# Designing a minibinder for CDGSH iron-sulfur domain-containing protein 3

The target is a bacterial sequence annotated as CDGSH iron-sulfur domain-containing protein 3, mitochondrial.

Target sequence: MEVNIMDETLPKVAIPRSIKVEVKEGERCYYCTCGLSKSQPFCDDSHQGTGFSPLEYTADSNGIVSFCGCKHTKKPPFCDGAHKTLA

Starting minibinder: QSRRGAIRDLRNNERVLRNILANGEPFDGEDARLVLRVSARVALDAPISRRARRRVRREERRLRRQVTDRYELSLRIAFEFVRRAIRILQ

All structures and binding outcomes here are computed, and none comes from an experiment.

## The second helix and the loop before it

What does R41E, a charge reversal in the binder's second helix, do? It is predicted to be neutral, so the parent (the best design so far) remains the starting sequence. R41 forms a salt bridge with the target's E22. Glutamate sits near that like charge but pairs with the target's K24, perhaps trading one attraction for another.

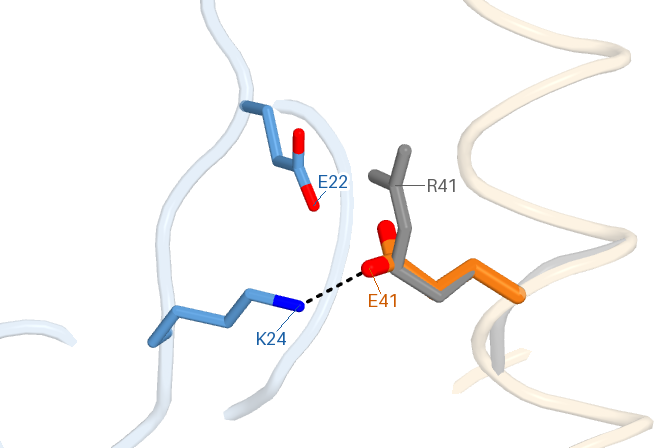
R41E beside the target's E22 and K24, with the old side chain gray, the new one orange and target residues blue. Dashes in these pictures mark polar contacts in a single prediction; the description keeps to bonds found in a majority of the models.

How do P26N in the loop and V38K in the second helix fare together? They are predicted to weaken binding sharply, and the model cannot place the binder reliably. In the parent, P26 rests against the target's R17 and H83, and V38 against its E22, G63 and I64. Burying a lysine could be costly, but either change may be responsible.

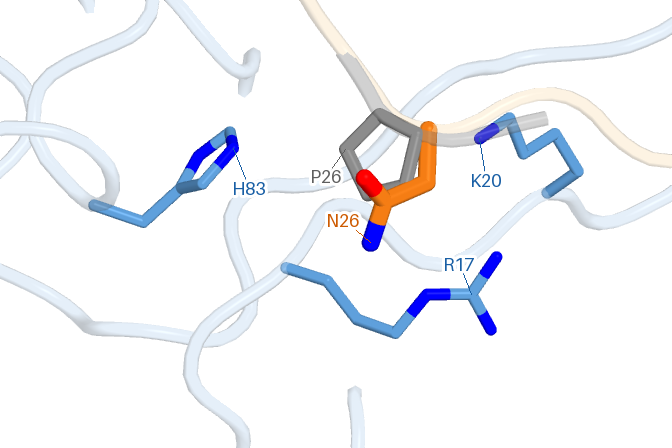
P26N with the target's R17, K20 and H83.

Does a larger hydrophobe, L34F, matter in the second helix? Predicted binding is about the same. The ring keeps leucine's contacts with the target's K20 and I64 and reaches V21 and E22, while the binder's V35 meets I64. There seems to be room for bulk but no reward, and leucine stays.

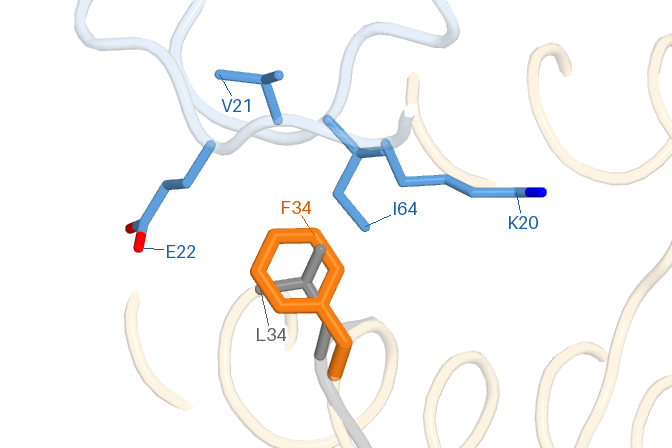
L34F among the target's K20, V21, E22 and I64.

## Around both helices and the connecting loop

What happens with D9S, in the first helix? This design is a poorer predicted binder. D9 lies against the target's N62 and hydrogen bonds to it, despite the like charge of the target's E25 nearby. Serine bonds to the backbone of N62 instead, apparently an inferior substitute.

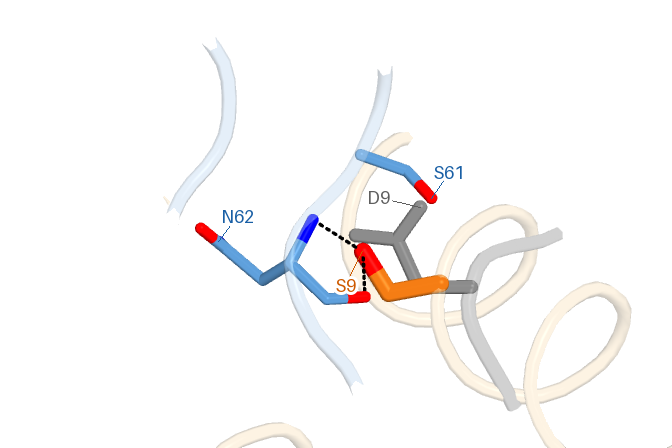
D9S near the target's S61 and N62.

And D31W, early in the second helix? It is predicted to be strongly deleterious, leaving no dependable model of the complex. D31 forms salt bridges with the target's R17 and K20. Tryptophan cannot balance those positive charges and needs far more space, either of which could explain the result.

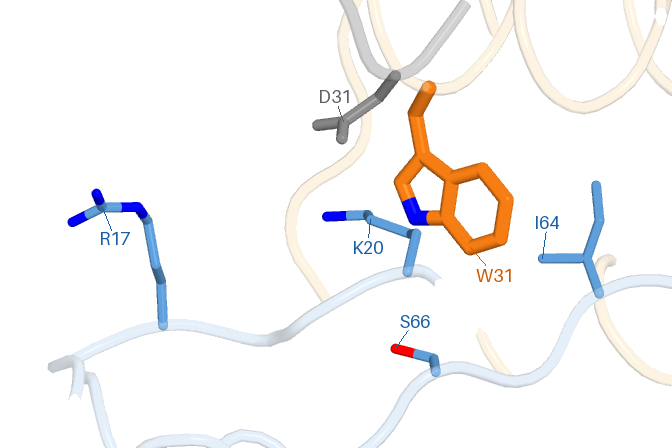
D31W with the target's R17, K20, I64 and S66.

Does the extra carbon of V16I register in the first helix? The change is predicted to be neutral and is not kept. Valine and isoleucine, both branched and nonpolar, lean on the target's I64 alike.

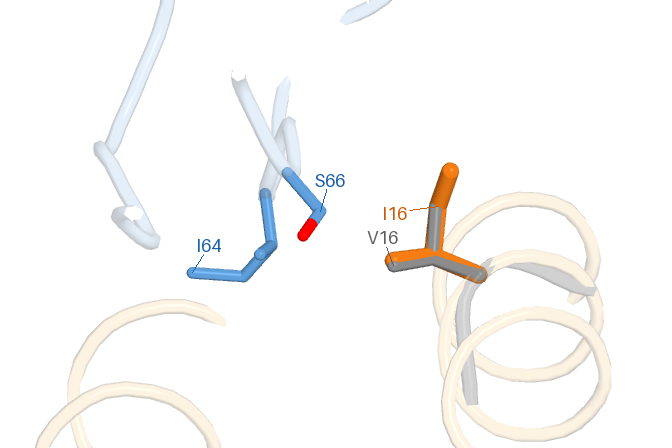
V16I beside the target's I64 and S66.

What comes of P26D in the loop? It is predicted to strengthen binding and becomes part of the parent. Aspartate gives up proline's packing against the target's H83, while retaining the contact with R17 and a backbone hydrogen bond to K20. A negative charge near those basic residues may help, although no new salt bridge appears.

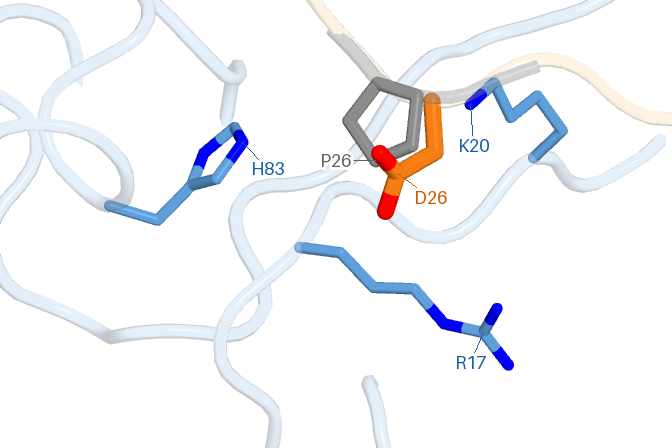
P26D with the target's R17, K20 and H83.

How is V42F received in the second helix? It leaves predicted binding essentially unchanged, and valine stays. The ring extends valine's contact with the target's N62 to G63. Elsewhere the binder's N13 slips off G63 and its E25 stops packing against the target's S18, possibly offsetting the gain.

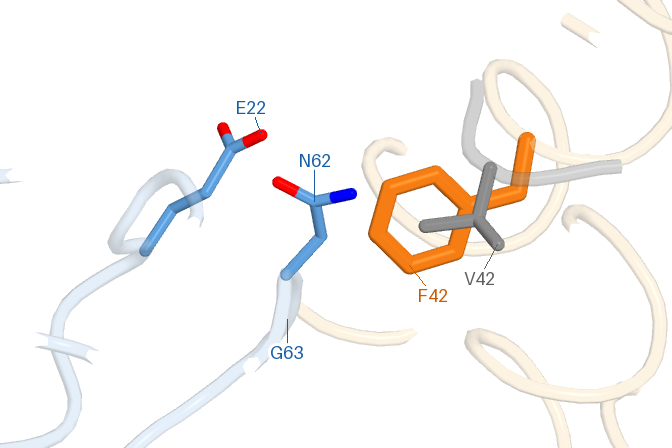
V42F near the target's E22, N62 and G63.

What about S39N, in the same helix? The change is predicted to be beneficial and is carried forward. Neither side chain makes lasting contact with the target. The binder's V35 comes to touch the target's I64 as its V16 lets go, but the contacts do not explain the improvement.

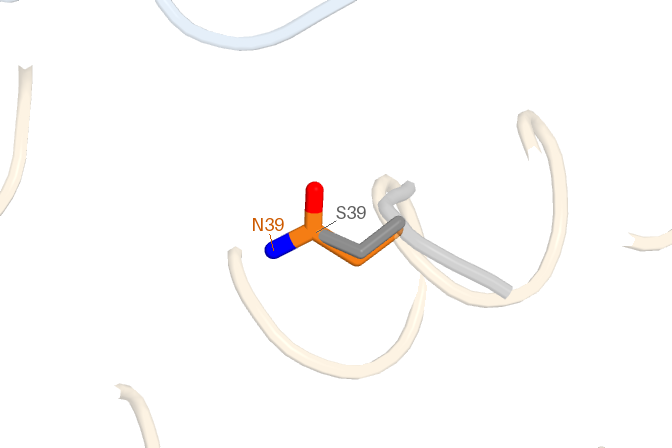
S39N, with no target residue close enough to be drawn.

Does giving the loop a side chain with G24D make a difference? The prediction is neutral, so glycine remains. Both residues only graze the target's K84, and aspartate forms no salt bridge with it. Opposite charges can be neighbors without pairing.

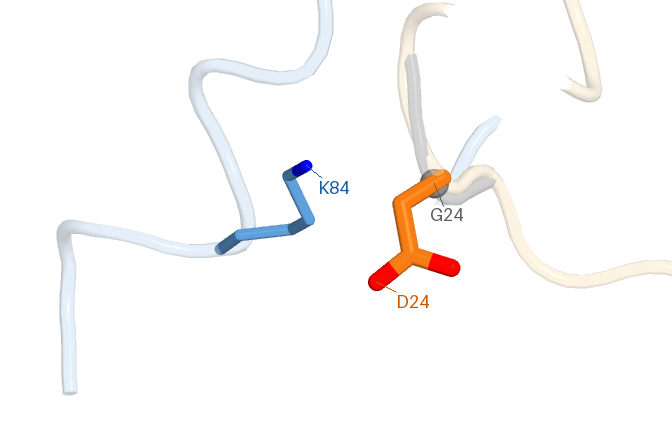
G24D near the target's K84.

What does I20K do in the first helix? It yields a much poorer predicted binder. The binder's I20 packs against the target's K20, whereas the new lysine hydrogen bonds to the target's S66. The binder's N13 also loses its hold on G63 and I64, and its N23 leaves D80. A positive charge so near a target lysine may push the surfaces out of register.

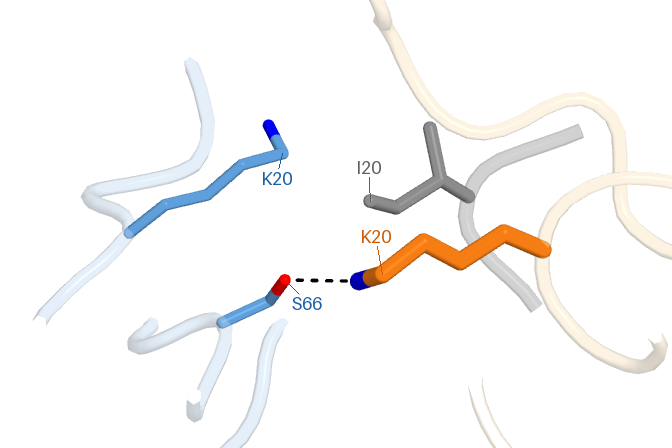
The binder's I20K beside the target's K20 and S66.

How does the pairing of N23V and E25S, where the first helix runs into the loop, turn out? It is predicted to strengthen binding, and both changes enter the parent. Valine rests on the target's D80, as asparagine did. Serine gives up glutamate's hydrogen bonds to the target's S18 and S66, its salt bridge with K20 and its packing on C79.

Meanwhile the binder's D26 gains a salt bridge with R17 and hydrogen bonds to the side chain and backbone of S18. Shrinking one acidic residue may let its neighbor settle in, though the trial cannot divide credit between the changes.

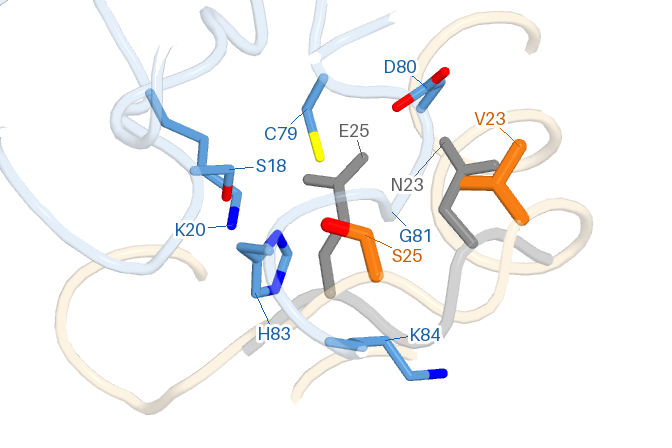
N23V and E25S with the target's S18, K20, C79, D80, H83 and K84.

What follows from I20L and R41W, one in each helix? Together they are predicted to be highly deleterious, and no trustworthy binding arrangement emerges. In this parent, I20 only brushes the target's K20 and S66, while R41 pairs with E22. Leucine's different branching or tryptophan's bulk could be at fault, and neither is tested alone.

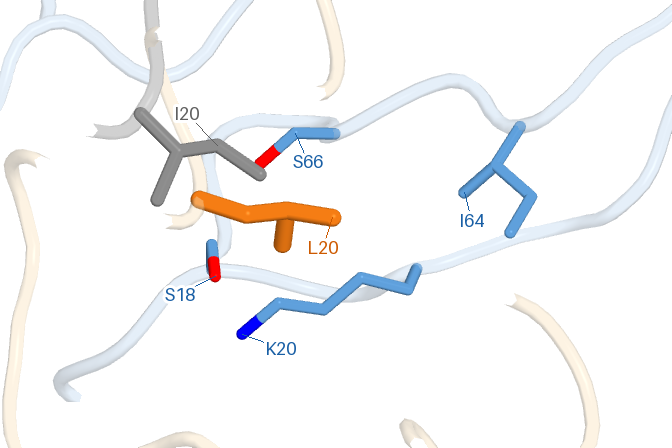
I20L with the target's S18, K20, I64 and S66.

## The helix faces and the loop's acidic residues

How does a polar side chain fare in the second helix, with V42Q? It is predicted to weaken binding. Valine sits against the target's N62, but glutamine only skims N62 and G63, and the binder's N13 and V38 both come away from G63. Since phenylalanine was tolerated here, the position seems to prefer nonpolar packing.

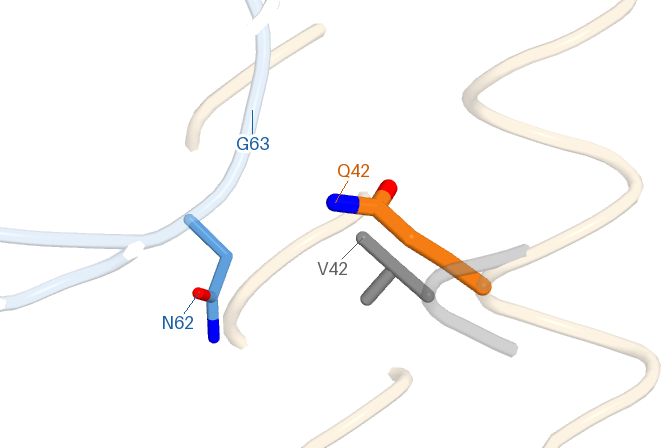
V42Q beside the target's N62 and G63.

What does R41E do in the current parent? Again it is predicted to be neutral, and arginine stays. Glutamate loses the salt bridge to the target's E22 and this time forms none with K24. The binder's R37 pairs with E22 instead, which may compensate.

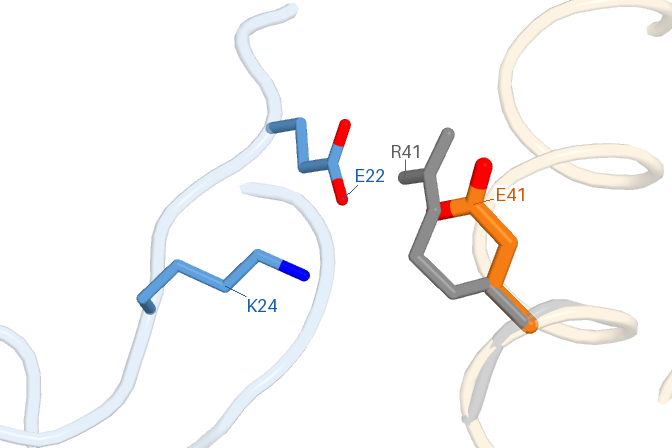
R41E with the target's E22 and K24.

What happens when D26E is combined with R41Y? The result is a far poorer predicted binder. Glutamate keeps its contact with the target's R17 and its hydrogen bonds to K20 and H83, but loses aspartate's salt bridges to R17 and K20 and its grip on S18. Tyrosine hardly reaches E22.

The binder's F27 also leaves K20, and new hydrogen bonds from its N13, V23 and S25 do not appear to make up the loss. The longer acid may fit the loop badly, but tyrosine could share the blame.

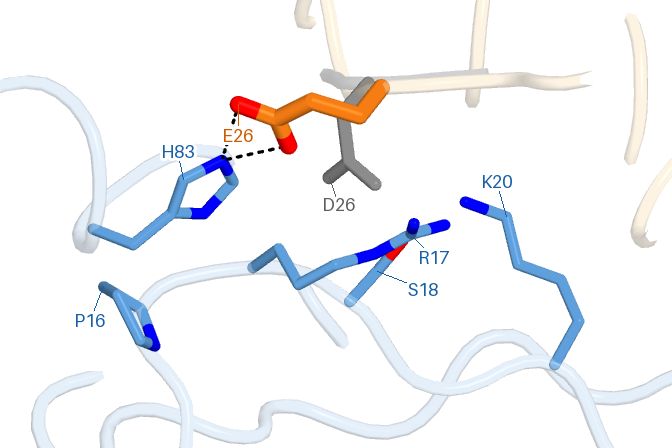
D26E with the target's R17, S18, K20 and H83.

How do N13Q in the first helix and S25E in the loop perform together? The pair is predicted to be deleterious. Glutamine preserves asparagine's hydrogen bond to the backbone of the target's I64 and adds packing there. The restored glutamate recovers its contacts with S18, K20, C79 and S66, while the binder's D26 loses its salt bridge to R17 and its hydrogen bonds to S18. This mirrors the earlier switch and suggests that the neighboring acids compete, although N13Q may contribute.

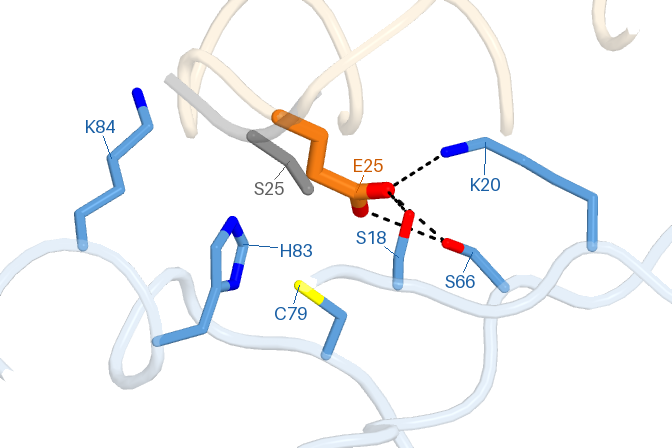
S25E with the target's S18, K20, S66 and C79.

What does D9V do in the first helix? It is predicted to weaken binding greatly. Valine still touches the target's N62 but cannot hydrogen bond through its side chain. The binder's V35 meets I64, but its L34, V38 and V42 lose contacts with I64, G63 and N62, respectively. Taken with the milder loss for serine, this suggests that aspartate's hydrogen bond helps position both helices.

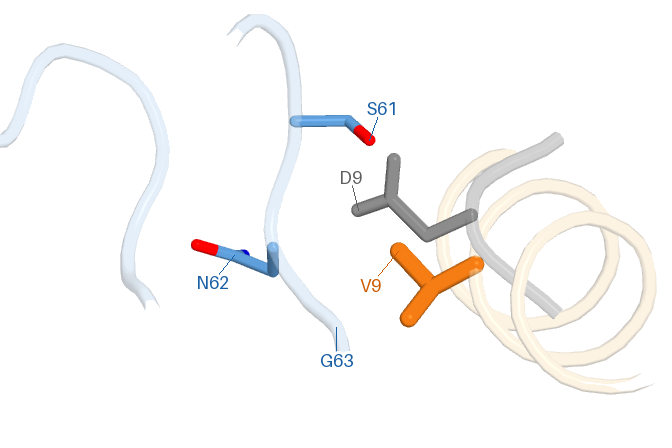
D9V near the target's S61, N62 and G63.

## The complete interface

The best design carries N23V, E25S, P26D and S39N. It is a far better predicted binder than the starting sequence, and its interface is modelled with confidence.

Final minibinder: QSRRGAIRDLRNNERVLRNILAVGSDFDGEDARLVLRVNARVALDAPISRRARRRVRREERRLRRQVTDRYELSLRIAFEFVRRAIRILQ

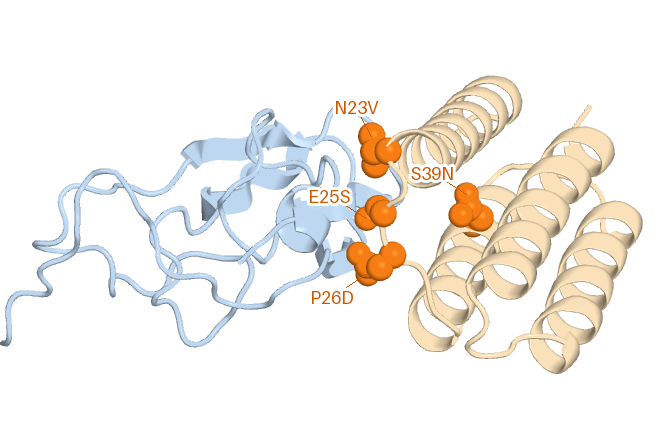
The final complex, with the target pale blue, the binder pale orange and the side chains that differ from the start shown as orange spheres.

The predictions favor acidic side chains facing the target's R17 and K20, supplied by the binder's D26, D28 and D31. D26 also hydrogen bonds to the target's S18 and H83, and does best in a design with a small serine at binder position 25 and valine at 23.

Along the target's N62, G63 and I64, they favor hydrogen bonding from the binder's D9 and N13 alongside nonpolar packing from L34, V38 and V42. Larger hydrophobes at binder positions 16, 34 and 42 bring no predicted gain, and position 41 accepts either charge. N39 is favored for reasons the contacts do not reveal.

The predictions argue against serine or valine at binder position 9, lysine at 20, tryptophan at 31 and glutamine at 42. Asparagine or glutamate at 26, lysine at 38, leucine at 20, aromatics at 41, glutamine at 13 and a return to glutamate at 25 also warrant caution, though each lowers predicted binding only in a trial that includes another change.